Client: The target is methylated-DNA--protein-cysteine methyltransferase from core chlorophytes: MTIDRPPTAYEERVYTMCSAIPKGRVTTYGDMAKALSPPSCARAVGQAMRRNPFAPKVPCHRVVASDLKLGGFKGSWGTETANVKLKRQMLLEEGVEIEGDLIGRHCVVRAGELQRLVAGKK

The starting antibody Fv, numbered sequentially along each chain: VH: EVQLVQSGAEVKKPGSSVKVSCKASGYTFTNYPIHWVRQAPGQGLEWIGYIIPRLGITKYAQKFQGRVTLTSDKSTSTAYMELSSLRSEDTAVYYCAREVGGDRAFDVWGQGTTVTVSS VL: DIQMTQSPSSLSASVGDRVTITCRASEHIDYFLSWYQQKPGKVPKLLIYNADNLAEGVPSRFSGSGSGTDFTLTISSLQPEDVATYYCQHNSVETSTFGQGTRLEIK

Co-folded model of the target and the binder:
Amino acid sequence: MTIDRPPTAYEERVYTMCSAIPKGRVTTYGDMAKALSPPSCARAVGQAMRRNPFAPKVPCHRVVASDLKLGGFKGSWGTETANVKLKRQMLLEEGVEIEGDLIGRHCVVRAGELQRLVAGKK
Amino acid sequence: EVQLVQSGAEVKKPGSSVKVSCKASGYTFTNYPIHWVRQAPGQGLEWIGYIIPRLGITKYAQKFQGRVTLTSDKSTSTAYMELSSLRSEDTAVYYCAREVGGDRAFDVWGQGTTVTVSS
Amino acid sequence: DIQMTQSPSSLSASVGDRVTITCRASEHIDYFLSWYQQKPGKVPKLLIYNADNLAEGVPSRFSGSGSGTDFTLTISSLQPEDVATYYCQHNSVETSTFGQGTRLEIK
């Protein structure tokens, strides 16, 4: 039996914000956390992204670590390694510039711009 | 059994609107995007847009932007497509389809709703 | 917007023939392409997702290949029940686009 619980209210806010990230752009877990109202922390945003049932329409692949590297999180996991490879492929398809595993800084949406994008979607 | 069941055929005059329903059963409705696709007589498949029922997020094909509205009712597990300012070239079979998350594919399709626009 | 162009638009083949249908994307779409079969009077049916994965219940004579911009659907030995129109599709976060279709008939 697949446990298919609905997202929490917090998770819905995170996913709504994630949906505002444009094609060809990324943001960081930290910038998302800062942009939320009330603000959150990068780890909580990361947990919400890992549980995202709407991928890729809610584009969790557009959220990266603050060092802008696509390599795994701290430490490598088999599932995490496969997810990083898929994430890279999706970002390249969308036109994100990646050199090695490093994302081009011009692709990054910071918290302030992200808040404006979310507000504009209303 | 996963099913999408659509409302019946519609005959409409130019300039009017149509609202087609798509009732889901056999799965958790709010966890899957619902797409709308149409097919004019003798023609190919044309994507209209999608809705994520849980979040109310919609995207529309540029061609339909401003004329189409996608909504859903979580309590009845029903998605709706409303198309306004109808023209004769909107005559088509309209399908709803469920997207399988991660696979980017439409695995379950409704039976289709024929909309005929004639003067 | 991405355009999906199928070739050929139609074809006739004999039972047992190897049939190849191609789909070209106007932009690089990696492997994010699906194939659908629509038999006369029926709703579309998913055949292939992510370029080369068979959907559940699809006969093994169907296969998909390609990445980037050029994709191929192959029927290794055509059967009478394969008479249909075939569509490729790219489905992204913001948009979805179908090819114009390839109509397959039996000689």

Consultant: Every structure and effect here is computed, and none has experimental confirmation.

Client: Suppose someone swaps in VH I52G. Is that a predicted upgrade for binding?

Consultant: No, a downgrade. VH Ile52, in CDR-H2, rests against target Phe54 and Lys57, and the mutant has no reliable modelled pose. Glycine probably leaves a gap where the hydrophobic side chain sits.

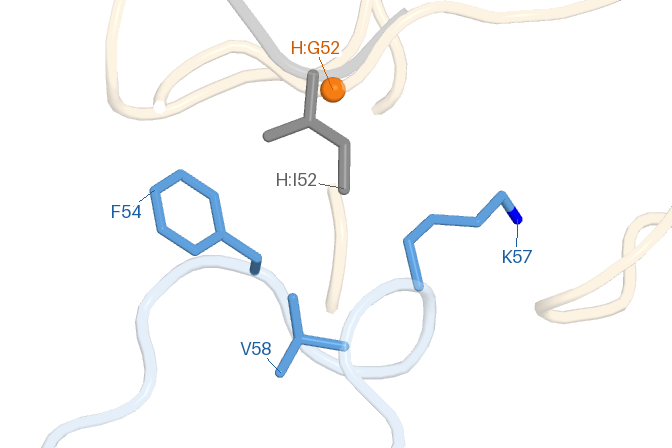
VH I52G is overlaid on the parent pose near target Phe54, Lys57 and Val58, with the old side chain gray, the new orange and target residues blue. The close-ups each come from a single predicted structure, whose polar contacts are dashed; some don't hold up in repeat predictions, and the text doesn't count them.

Client: Any predicted binding penalty from VH Y50R/VL E94D?

Consultant: Yes, a penalty. In the parent sequence, VH Tyr50 lies against target Lys57 and VL Glu94 forms a salt bridge with target Arg62. The mutant cannot be placed confidently. Arginine may repel the lysine, or the shorter aspartate may miss its partner; the effects cannot be separated.

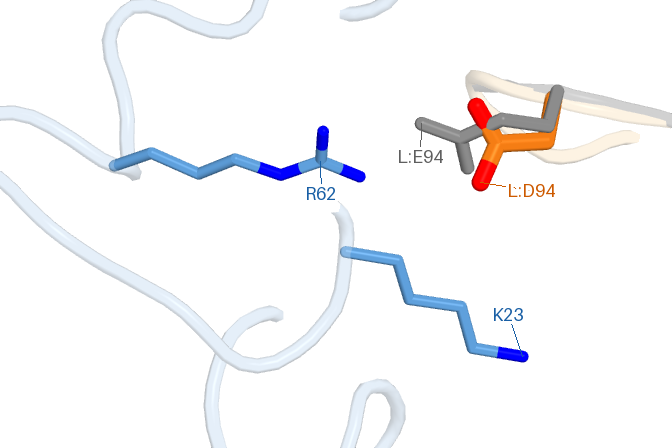
VL E94D is overlaid on the parent pose near target Lys23 and Arg62.

Client: Summarise the predicted binding consequence of VH I52D.

Consultant: Reduced binding, with no dependable pose. Although target Lys57 is nearby, an acid does not substitute for isoleucine's packing against it and Phe54. Together with the glycine result, this suggests the position needs nonpolar bulk.

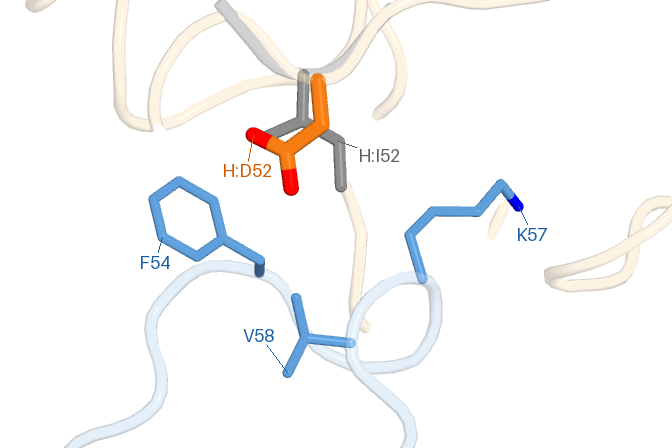
VH I52D is overlaid on the parent pose near target Phe54, Lys57 and Val58.

Client: Hypothetically, does VL N91D make binding worse or better?

Consultant: Far better, by prediction. In CDR-L3, Asn91's hydrogen bond to target Lys57 becomes a salt bridge from Asp91. Adding a complementary charge with almost no change in shape probably outweighs the loss of a hydrogen bond between VH Asn31 and target Asp4. This mutant becomes the parent sequence.

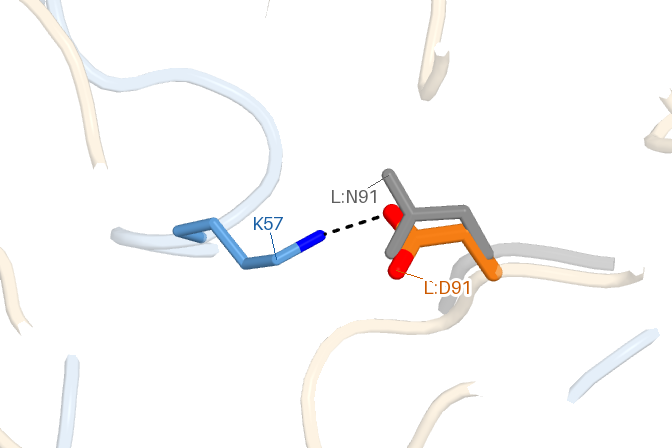
VL N91D is shown with target Lys57.

Client: Is the VH R54M/R104I version predicted to bind better than the parent sequence?

Consultant: No, it's a far poorer binder. VH Arg54 contacts target Pro7, Glu12 and Phe54, while VH Arg104 touches target Pro56 and pairs with Glu93. The mutant's pose is uncertain. Both replacements remove a positive charge near a target acid, and either could be responsible.

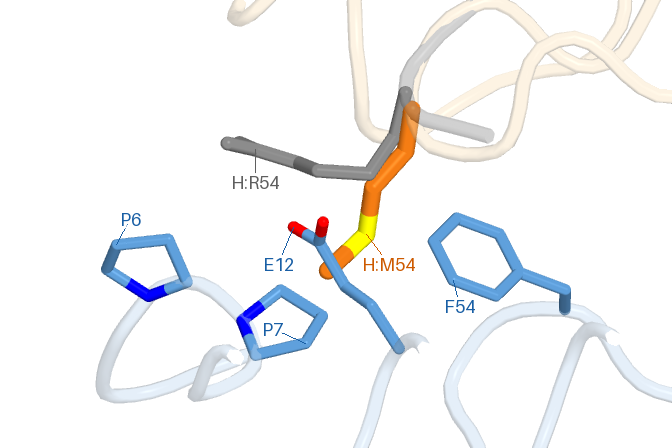
VH R54M is overlaid on the parent pose near target Pro6, Pro7, Glu12 and Phe54.

Client: If we introduce VH K59Y, should we expect improvement?

Consultant: No, expect no meaningful change. VH Lys59 sits near the like-charged target Lys121, and tyrosine offers a hydrogen bond instead. That looks favorable, so the contacts don't explain the flat result. Lys59 stays.

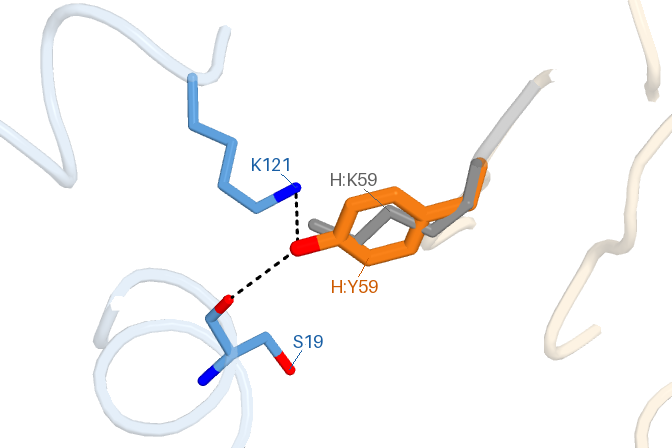
VH K59Y is shown with target Ser19 and Lys121.

Client: Would swapping in VH P33R/R54K be an upgrade?

Consultant: No, a large predicted downgrade, without a trustworthy pose. VH Pro33 only grazes target Lys57, and arginine there would bring bulk and like charge. At VH position 54, lysine keeps the charge but lacks arginine's flat end for lying against target Pro7, Glu12 and Phe54. Either could hurt.

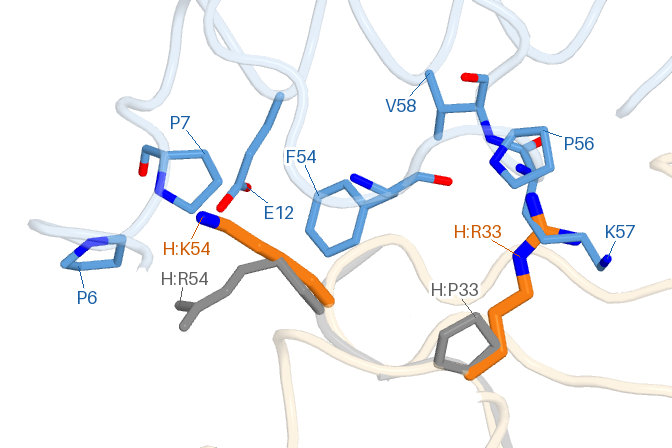
VH P33R/R54K is overlaid on the parent pose near target Pro7, Glu12, Phe54 and Lys57.

Client: Is there a binding penalty from VL F32I?

Consultant: None predicted, and no bonus either. VL Phe32, in CDR-L1, leans on target Leu86, Met90 and Glu93, whereas isoleucine makes no lasting contact. The ring's packing apparently contributes little, though the parent sequence keeps it.

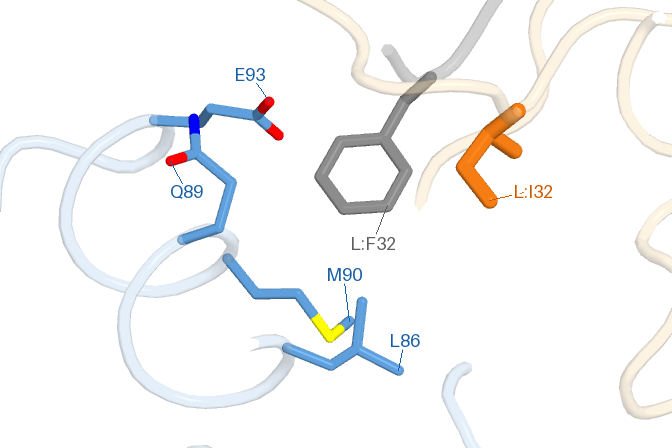
VL F32I is shown with target Leu86, Gln89, Met90 and Glu93.

Client: Summarise what VH R54Y/VL D30I does to binding.

Consultant: Enhanced binding is predicted. VH Tyr54 keeps the contacts with target Pro7 and Glu12 but loses Phe54. VL Ile30 settles against target Gln89 and Glu93, which Asp30 hardly reaches. Removing an acid near Glu93 while adding packing plausibly helps, but neither replacement can take the credit alone. Both enter the parent sequence.

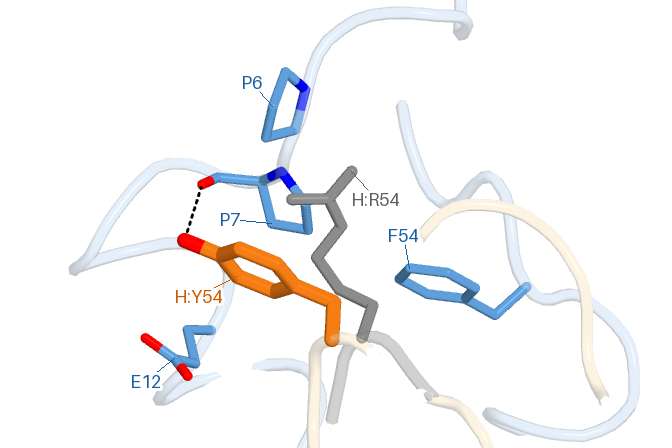
VH R54Y is shown with target Pro6, Pro7, Glu12 and Phe54.

Client: Would VH Y54D make binding worse or better?

Consultant: Far worse, in the prediction, and no convincing pose emerges. Tyrosine's ring covers target Pro7 and Glu12. Aspartate offers much less surface and probably repels that glutamate.

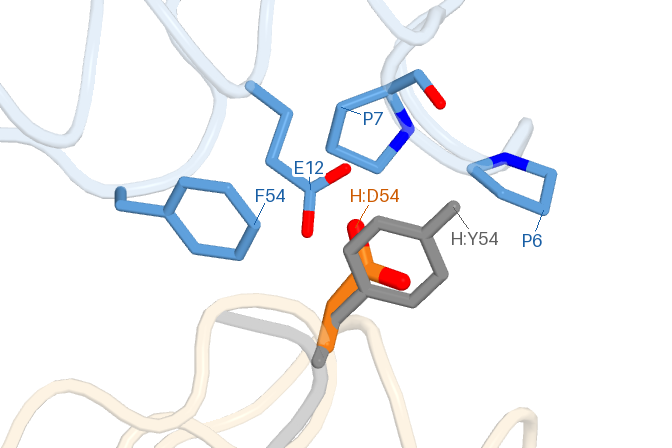
VH Y54D is overlaid on the parent pose near target Pro6, Pro7, Glu12 and Phe54.

Client: Is the VH L55G/VL D91M version the better binder?

Consultant: No, it's predicted to be far poorer, with no reliable placement. Glycine removes the side chain that VH Leu55 lays against target Glu12 and Phe54, and methionine cannot form VL Asp91's salt bridge with target Lys57. Both losses could matter, in unknown proportions.

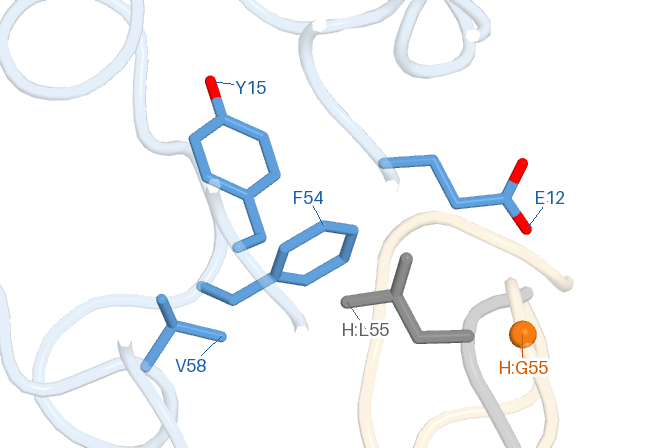
VH L55G is overlaid on the parent pose near target Glu12, Tyr15, Phe54 and Val58.

Client: With VH L55K, should we expect the binder to improve?

Consultant: No, expect a steep decline. Lysine might seem a match for target Glu12, but the mutant lacks a confident pose. Leucine's nonpolar fit against Glu12 and Phe54 seems to be what counts, and burying a charge there may be costly.

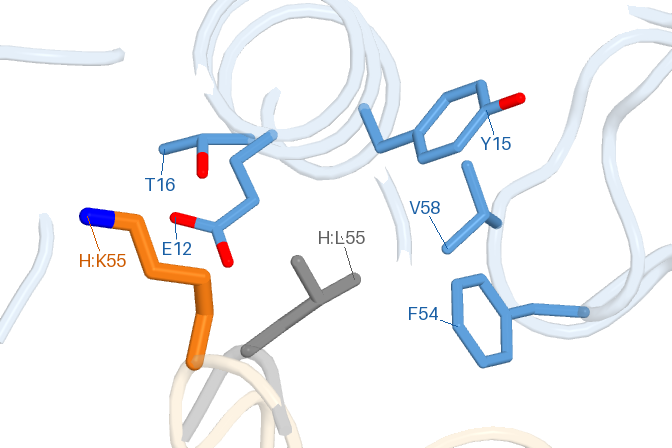
VH L55K is shown with target Glu12, Tyr15, Thr16, Phe54 and Val58.

Client: Suppose we swap in VL I29R. Is that an upgrade?

Consultant: No, a large predicted downgrade. Arginine reaches target Glu93, which Ile29 only brushes, but VL Ile30 loses Glu93 and VL Val93 loses target Arg62. Meanwhile, VH Thr28 gains contact with target Pro6, and VH Asn31 hydrogen-bonds to the backbone of target Arg5. These mixed changes don't explain so large a drop; perhaps Ile29 supports the shape of CDR-L1.

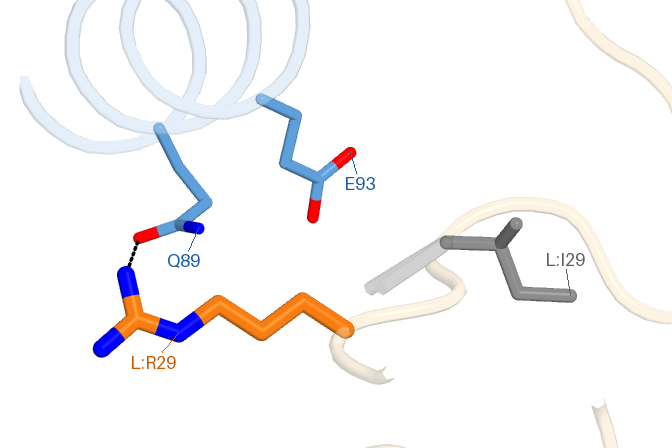
VL I29R is shown with target Gln89 and Glu93.

Client: Any penalty from VH Y54R/G101L?

Consultant: None; it's a predicted bonus. The restored VH Arg54 regains target Phe54 alongside Pro7 and Glu12. In CDR-H3, Gly101 scarcely meets target Ala55, whereas Leu101 nestles against Phe54, Ala55 and Lys57. The fuller coverage of that loop probably helps, though the replacements aren't separated. The gain comes despite VL Ile30 losing target Glu93 and VL Glu27 approaching that same acid. Both replacements join the parent sequence.

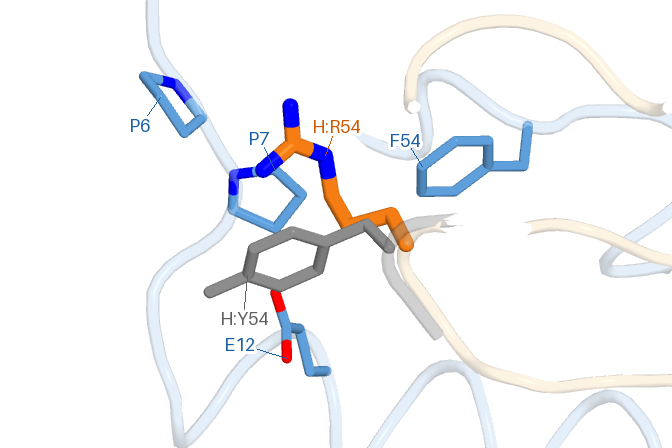
VH Y54R is shown with target Pro6, Pro7, Glu12 and Phe54.

Client: Summarise the binding consequence of VH R54I.

Consultant: Reduced binding, as modelled. Isoleucine keeps target Pro7 and Phe54 but loses Glu12. Around target Glu93, VL His28 gains packing and a hydrogen bond, VL Ile30 regains contact, and the unfavorable approach of VL Glu27 disappears. These apparently fail to compensate, suggesting that reaching Glu12 matters. Arg54 stays.

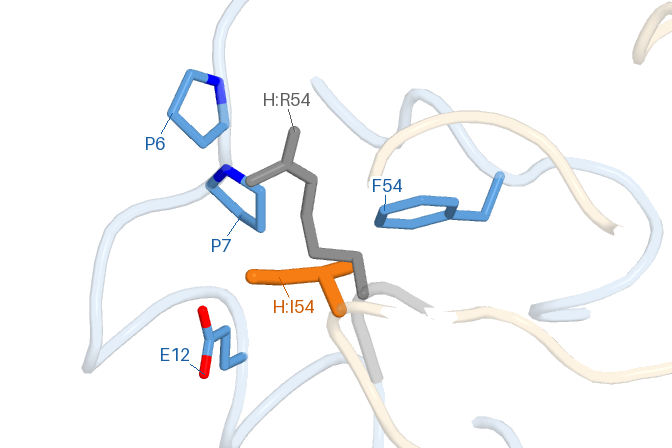
VH R54I is shown with target Pro6, Pro7, Glu12 and Phe54.

Client: Which design comes out best overall?

Consultant: The one carrying VH G101L/VL D30I/VL N91D, with VH Arg54 as at the start. It has a confident modelled interface and is predicted to bind far better than the starting antibody.

Its sequence is: VH: EVQLVQSGAEVKKPGSSVKVSCKASGYTFTNYPIHWVRQAPGQGLEWIGYIIPRLGITKYAQKFQGRVTLTSDKSTSTAYMELSSLRSEDTAVYYCAREVLGDRAFDVWGQGTTVTVSS VL: DIQMTQSPSSLSASVGDRVTITCRASEHIIYFLSWYQQKPGKVPKLLIYNADNLAEGVPSRFSGSGSGTDFTLTISSLQPEDVATYYCQHDSVETSTFGQGTRLEIK

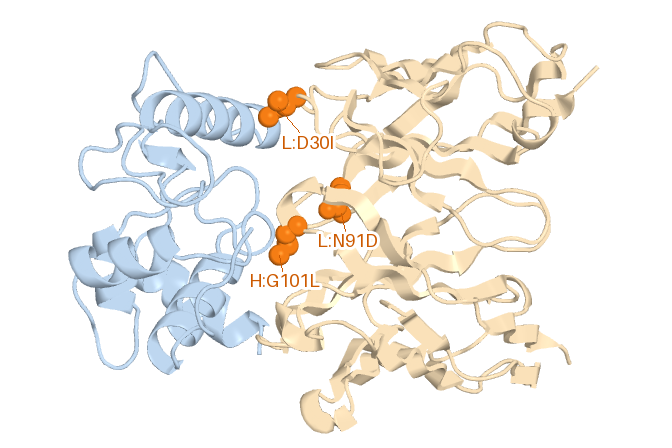
The whole final complex is shown with the target pale blue, the binder pale orange and side chains that differ from the start as orange spheres.

Client: What does this target want from a binder?

Consultant: The predictions favor acids around target Lys57 and nonpolar cover for target Phe54. VL Asp91 gives the clearest single gain, joining VH Glu99 in salt bridges to Lys57, while VL Glu94 pairs with target Arg62. VH Ile52 and Leu55 supply hydrophobic packing on Phe54. VH Leu101 and VL Ile30 add more packing, on that loop and on the helix bearing target Gln89 and Met90 respectively, although each improves the prediction only as part of a pair.

At VH position 54, the favored side chain is large enough to span target Pro7 and Glu12: arginine, or possibly tyrosine. Replacements at VH Lys59 and VL Phe32 make little difference.

The predictions argue against glycine or aspartate at VH 52, aspartate or isoleucine at VH 54, lysine at VH 55 and arginine at VL 29. An opposite charge nearby on the target is not reason enough to give up a well-fitting hydrophobic side chain.